The target is a polymerase nucleotidyl transferase domain-containing protein.

Target sequence: MLDLTPRQKAEVCAIVDAHLGRSRVRVFGSRAQRRAKPFSDLDLLVLGAPLGAALRGTLEEAFDESDLPFRVDIAEAALLSPAFRAAIEPQALPLG

Starting minibinder sequence: MTPEEELIRLMEEFERYLGQMSVPEARDSILRQYELAMALGIPAHTARYRAAKKRFFAYAEANQ

Co-folded model of the target and the binder:
């Protein structure tokens, strides 16, 4: 279970589905570990091929224009160091 | 005070005095504005909240 209200989760899912599809996205960090504060970042892990600058920028803008009261940080699995990826992928949760 | 009156007061306070707030004070204002804006569902208030949120993020980055 993710530390997101139902309204927040719906908004995140709507943005992700509009551009990628939620099967490509996982949540890690404090919200996946159920230790987030209301202002904690939402850490998203994008699986598979890199997004490219245009799609990444479009996603960042969509989250900036959202109602969400916290920042959304996008990490791309294809671009992470092997060590960091190994640390987070087993703990990452589906968006749902 | 009604939730709408509280939201309007918070938005006016934030818009007028953000530069004199600490980052935690500004953050708490944004979080309360978010709660009230979502509960009320009034588009003009939601748009005003989004503008305040963007100003807060820039302010927090510049001051931290």
């Amino acid at each position: 279970m993710l530390d997101l209200t139902p309204r927040q989760k719906a908004e995140v899912c709507a943005i992700v589905d509009a551009h990628l599809g939620r099967s490509r996205v996982r949540v890690f960090g404090s919200r996946a570990q159920r230790r987030a504060k209301p202002f904690s970042d939402l850490d998203l892990l994008v699986l598979g091929a890199p997004l490219g600058a245009a799609l990444r920028g479009t996603l960042e803008e969509a989250f900036d224009e959202s109602d969400l009261p916290f920042r959304v940080d996008i990490a791309e699995a294809a671009l992470l160091s092997p060590a960091f990826r190994a640390a987070i992928e087993p703990q990452a949760l589906p968006l749902g | 005070m009604t939730p709408e009156e509280e939201l309007i007061r918070l938005m006016e306070e934030f818009e007028r005095y953000l530069g004199q707030m600490s980052v935690p004070e500004a953050r708490d204002s944004i979080l309360r504005q978010y709660e009230l804006a979502m509960a009320l569902g009034i588009p003009a208030h939601t748009a005003r909240y989004r503008a305040a949120k963007k100003r807060f993020f820039a302010y927090a980055e510049a001051n931290q």

All structures and outcomes here are computed predictions, and none has been confirmed by experiment.

## Positions 34 and 57

What happens when the binder takes Tyr34 to Glu and Phe57 to Gln?

The mutant ranks worse than the starting design, which is kept. Tyr34, on helix 2, hydrogen-bonds to the target's Gln8 and rests against its Asp67 and Pro69. Phe57, on helix 3, lies against target Phe70 and Arg71. The mutant cannot be placed reliably on the target, so its contacts are unknown. Losing aromatic surface is a plausible cause, though neither swap is tested alone.

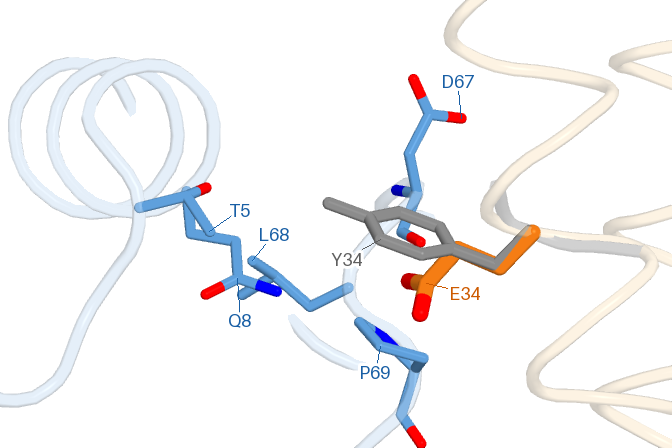
Tyr34 to Glu, overlaid on the earlier design's pose, with the old side chain gray, the new one orange and target Thr5, Gln8, Asp67, Leu68 and Pro69 blue. Throughout, dashed lines are the polar contacts of just the one model drawn; only those that persist from model to model count as bonds in the text.

## Positions 30 and 54

How does the binder fare with Ile30 to Leu and Lys54 to Met?

Its rank is about the same, so the starting design stays. Position 30, on helix 2, makes no lasting contact with either side chain. On helix 3, Lys54 forms a salt bridge with target Glu65, whereas Met54 leans against target Asp64. The new contact may offset the lost one, or the salt bridge may contribute little.

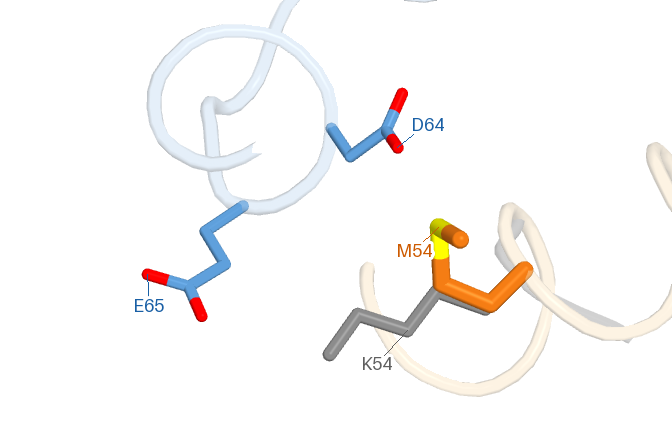
Lys54 to Met, beside target Asp64 and Glu65.

## Positions 14 and 41

What comes of changing the binder's Phe14 to Leu and Gly41 to Glu?

This mutant ranks better and becomes the best design so far. Gly41, in a loop, has no steady partner, but glutamate there reaches the target's positively charged Arg7 and forms a salt bridge. Position 14, on helix 1, has no regular contact before or after. The bridge is the visible gain, yet an indirect effect of Leu14 could matter too. Both swaps are carried forward.

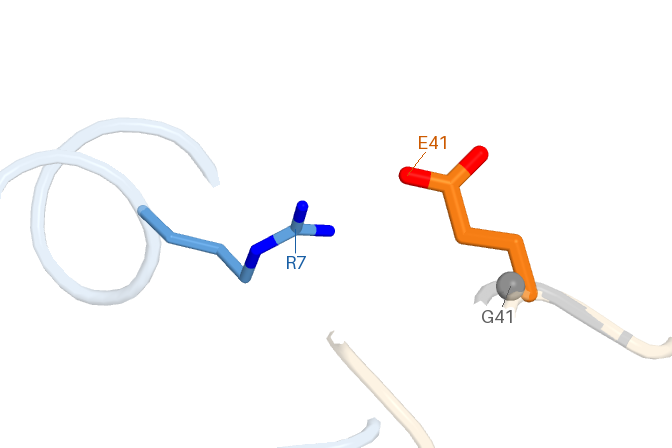
Gly41 to Glu, with target Arg7.

## Position 60

What does Ala60 to Glu do on the binder's helix 3?

It leaves the rank essentially unchanged and is not adopted. Alanine makes no consistent contact, while the longer, acidic glutamate forms a salt bridge with target Arg71. Charged groups give up favorable interactions with water when they pair, which may be why the added bridge brings no clear benefit.

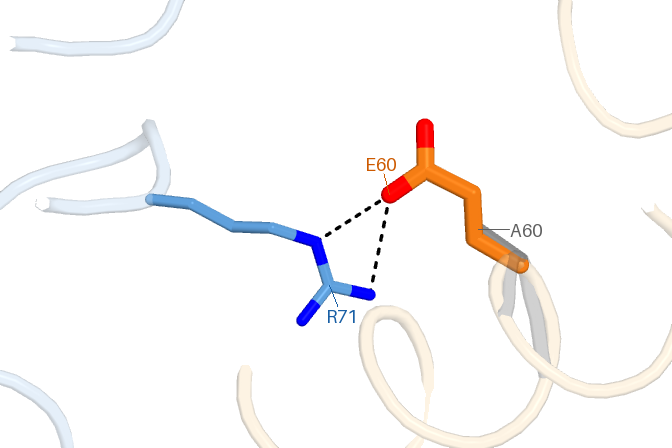
Ala60 to Glu, with target Arg71.

## Positions 41 and 53

How do Glu41 to Lys and Lys53 to Arg affect the binder?

The result ranks worse than the best design so far, and both swaps are dropped. Lys41 loses the loop's salt bridge to target Arg7. On helix 3, Arg53 keeps the lysine's hydrogen bonds to the backbone of target Ser66 and Leu68. It adds others to the backbone of target Phe63 and Asp64 and to the Ser66 side chain, and it presses against Leu68. Binder Phe57 also gains contact with target Pro69. The charge reversal may outweigh these gains, or arginine may be costly to accommodate.

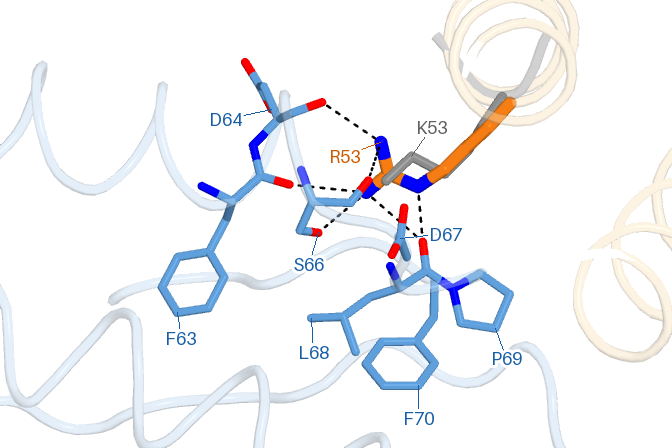
Lys53 to Arg, among target residues including Phe63, Asp64, Ser66 and Leu68.

## Positions 60 and 61

What if the binder combines Ala60 to Glu with Glu61 to Asp?

The pair ranks better, and both swaps join the best design so far. Glu60 adds a salt bridge to target Arg71, and Asp61 keeps the one that Glu61 makes to that residue. Since Glu60 alone changes little, the gain seems to need Asp61, by itself or together with its neighbor. Perhaps the shorter acid fits the arginine better at this end of helix 3.

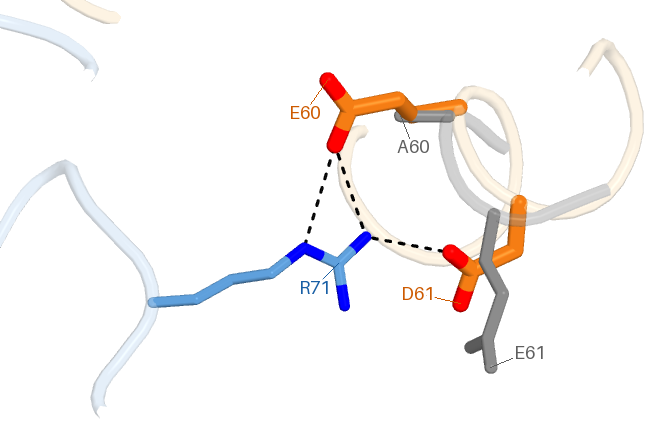
Glu61 to Asp and Ala60 to Glu, near target Arg71.

## Positions 41 and 57

Where do Glu41 to Asp and Phe57 to Glu leave the binder?

It ranks far worse, and neither swap is kept. Beforehand, Glu41 pairs with target Arg7, while Phe57 lies against target Phe70 and Arg71 and makes a backbone hydrogen bond to the latter. No dependable arrangement of the complex emerges afterward. Replacing a nonpolar ring with a charge is the more drastic change, but the shorter acid at 41 could also contribute.

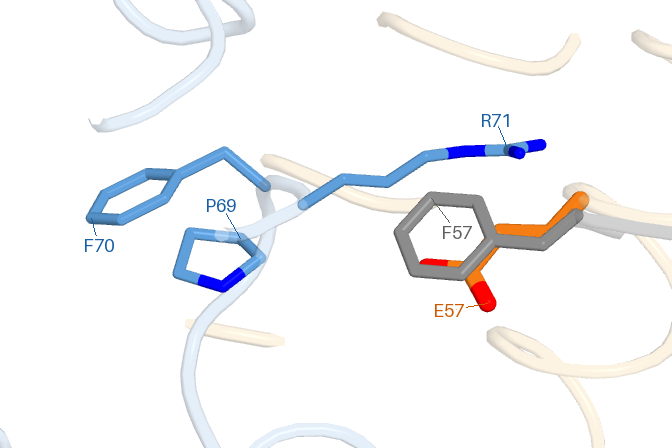
Phe57 to Glu, with target Pro69, Phe70 and Arg71.

## Position 17

What follows from Tyr17 to Asp on the binder's helix 1?

The mutant ranks far better and takes over as the best design so far. Neither tyrosine nor aspartate touches the target consistently, so the contacts do not explain this large gain. An effect on the binder's own fold or overall charge is possible, but that is conjecture.

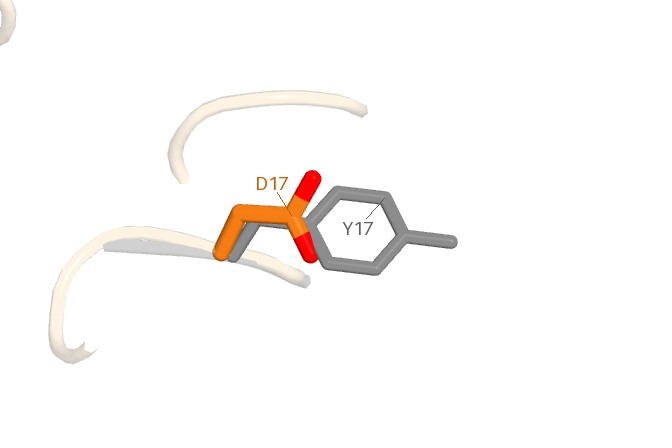
Tyr17 to Asp, with no target residue near enough to be drawn.

## Positions 27 and 34

How does the binder respond to Arg27 to Asp and Tyr34 to Gln, both on helix 2?

This combination ranks far worse and is set aside. Arg27 normally lies along target Phe39, and Tyr34 engages target Gln8, Asp67 and Pro69. The mutant's placement is too uncertain for new contacts to be read. Aspartate lacks arginine's reach and glutamine lacks tyrosine's broad ring, so either swap could remove useful packing.

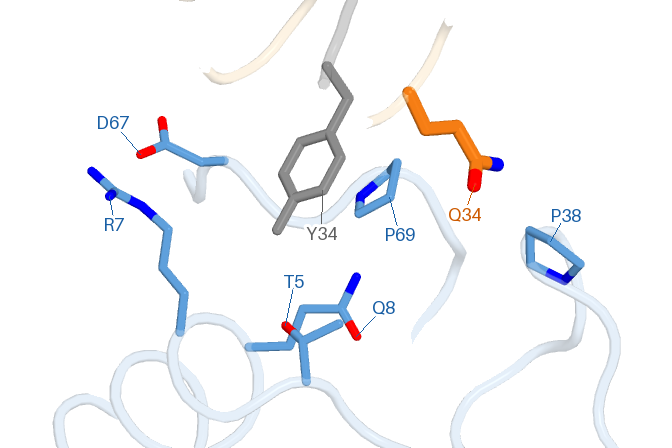
Tyr34 to Gln, overlaid on the earlier design's pose, near target residues including Gln8, Asp67 and Pro69.

## Positions 46 and 50

What is the effect of Thr46 to Lys and Arg50 to Glu on the binder's helix 3?

Together they rank worse, leaving the best design so far in place. Thr46 only grazes target Asp67, whereas Lys46 settles against it and forms a salt bridge. Meanwhile, Arg50's bridge to Asp67 and its contact with target Ser66 are lost, and Glu50 puts a negative charge near that same aspartate. The new lysine apparently cannot make up for those losses and the likely repulsion.

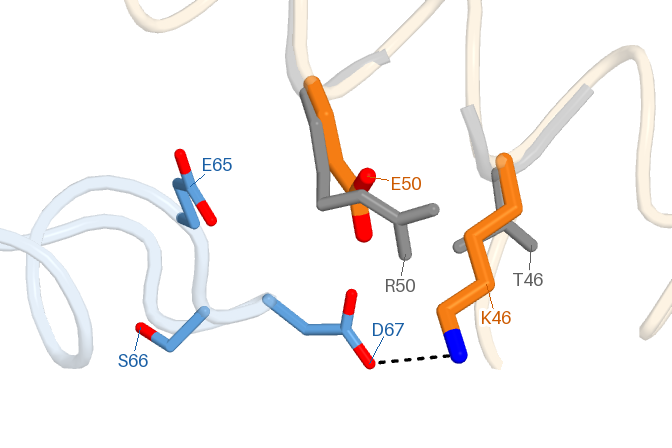
Arg50 to Glu and Thr46 to Lys, beside target Glu65, Ser66 and Asp67.

## Positions 41 and 50

How does a binder with Glu41 to Lys and Arg50 to Tyr compare?

It ranks far worse than the best design so far and is discarded. Lys41 places a positive charge near target Arg7, where glutamate offers a salt bridge. Tyr50 touches and hydrogen-bonds to target Glu65, giving up arginine's contacts with target Serine 66 and Asp67. Poorer charge matching is a reasonable explanation, though the share of each swap is unknown.

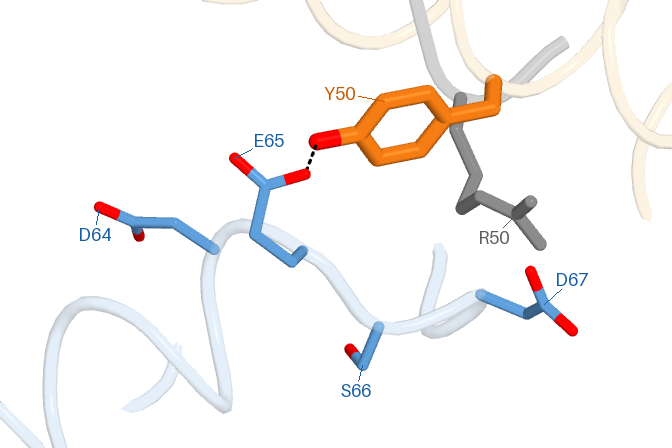
Arg50 to Tyr, with target Asp64, Glu65, Ser66 and Asp67.

## Positions 31 and 61

What do Leu31 to Tyr and Asp61 to Gly do to the binder?

They make it rank worse and are not retained. Leu31, on helix 2, nestles against a nonpolar patch formed by target Pro38, Phe39 and Pro69. The bulkier tyrosine keeps the prolines but loses Phe39. Gly61 merely brushes target Arg71, with no side chain to form a salt bridge. Either loss may count, and glycine could also loosen helix 3.

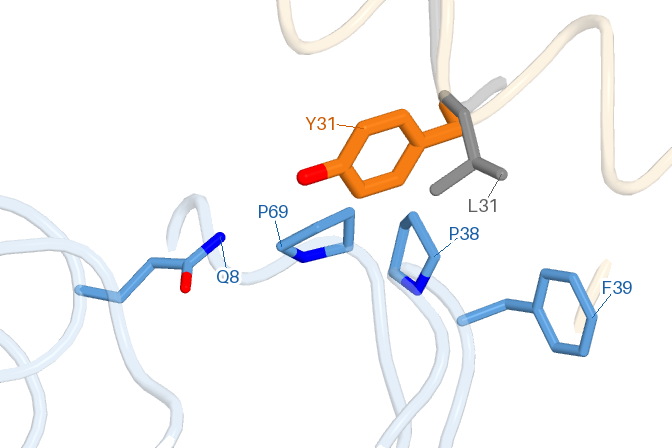
Leu31 to Tyr, among target Gln8, Pro38, Phe39 and Pro69.

## Positions 31 and 57

What if the binder instead takes Leu31 to Gln and Phe57 to Ser?

The mutant ranks worse, so the best design so far stands. Gln31 still touches target Pro38 and Phe39, but exchanges packing against Pro69 for a hydrogen bond to its backbone. Ser57 keeps the backbone hydrogen bond to target Arg71 and also bonds through its side chain, while the ring's packing against target Phe70 and Arg71 disappears. Binder Met38 gains a backbone hydrogen bond to target Arg7. These polar gains seem a poor trade for nonpolar contact.

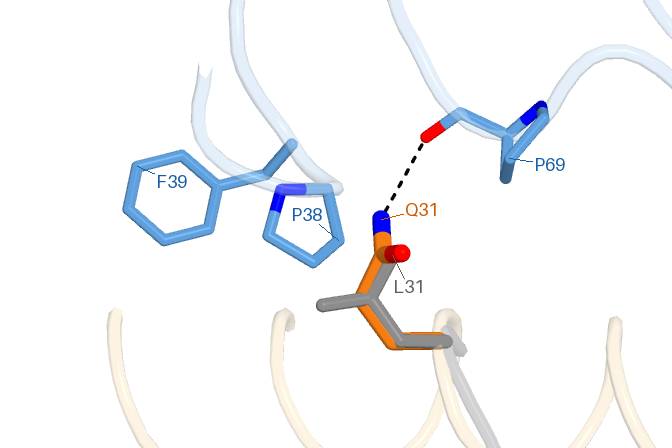
Leu31 to Gln, beside target Pro38, Phe39 and Pro69.

## Position 34

How does the binder do with Tyr34 to Leu alone?

This single swap ranks far worse, and tyrosine stays. Leucine still meets target Pro69 but loses the hydrogen bond to target Gln8 and the contact with Asp67. Elsewhere, binder Glu41 loses its bridge to target Arg7, and binder Arg50 parts from target Ser66. Nonpolar character alone appears insufficient: tyrosine's ring and hydroxyl may help seat the surrounding interface.

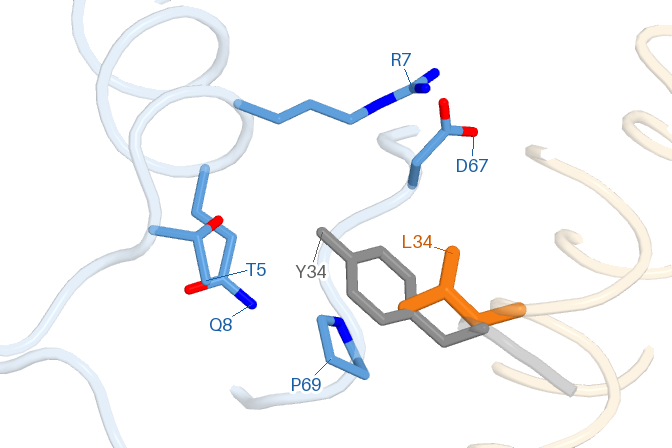
Tyr34 to Leu, with target Thr5, Arg7, Gln8, Asp67 and Pro69.

## Positions 50 and 57

What results from Arg50 to Gly and Phe57 to Glu on the binder's helix 3?

The design ranks far worse, and neither swap goes forward. Gly50 retains none of arginine's contacts with target Ser66 and Asp67. Glu57 keeps the backbone hydrogen bond and packing with target Arg71 but loses target Phe70. The hydrogen bond from binder Tyr34 to target Gln8 also disappears, suggesting that the disturbance spreads beyond the altered helix.

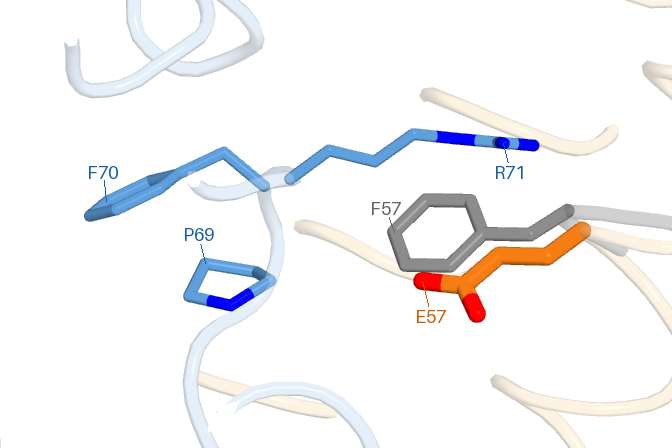
Phe57 to Glu, next to target Pro69, Phe70 and Arg71.

## Positions 16 and 41

Where does the binder land with Arg16 to Ala and Glu41 to Gly?

It ranks about level with the best design so far, which is retained. Position 16, on helix 1, has no persistent target contact in either form. Returning to Gly41 removes the salt bridge with target Arg7. Unless Ala16 compensates, that bridge seems dispensable here, which cautions against crediting it for the earlier gain alongside Leu14.

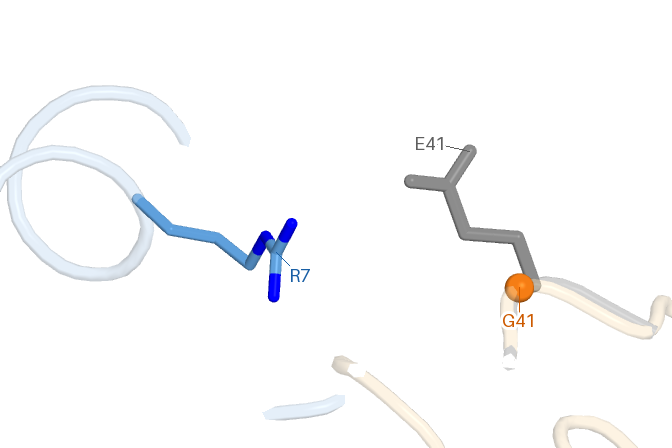
Glu41 to Gly, with target Arg7.

## The overall design and what the target wants

The best design overall carries Phe14 to Leu, Tyr17 to Asp, Gly41 to Glu, Ala60 to Glu and Glu61 to Asp. It ranks far better than the start, and its interface is predicted with confidence.

Final sequence: MTPEEELIRLMEELERDLGQMSVPEARDSILRQYELAMALEIPAHTARYRAAKKRFFAYEDANQ

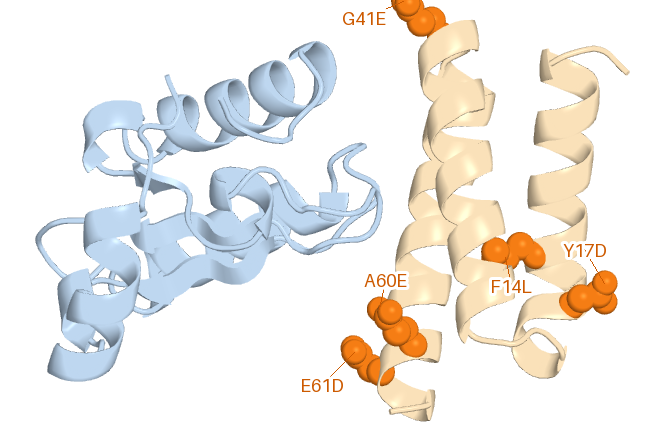
The whole final complex, with the target pale blue, the binder pale orange and side chains that differ from the start as orange spheres.

The predictions favor a binder whose helices 2 and 3 meet the target's loop from Ser66 to Arg71 and the nearby Pro38 and Phe39. The clearest preference at the interface is for binder Tyr34, with a ring against target Asp67 and Pro69 and a hydrogen bond to Gln8. Paired swaps also point to keeping nonpolar Leu31, aromatic Phe57 against target Phe70, and positive Arg50 beside target Asp67.

Acids at binder positions 60 and 61, specifically Glu and Asp, are favored near target Arg71. Binder position 41 accepts glutamate or glycine, whereas both mutants with lysine there rank worse, each with another swap present. Away from the interface, binder Asp17 is strongly favored for reasons the contacts leave open.

For stronger predicted binding, avoid removing the binder's rings at 34 and 57, placing like charges beside target Arg7 or Asp67, or giving up nonpolar packing merely to add hydrogen bonds.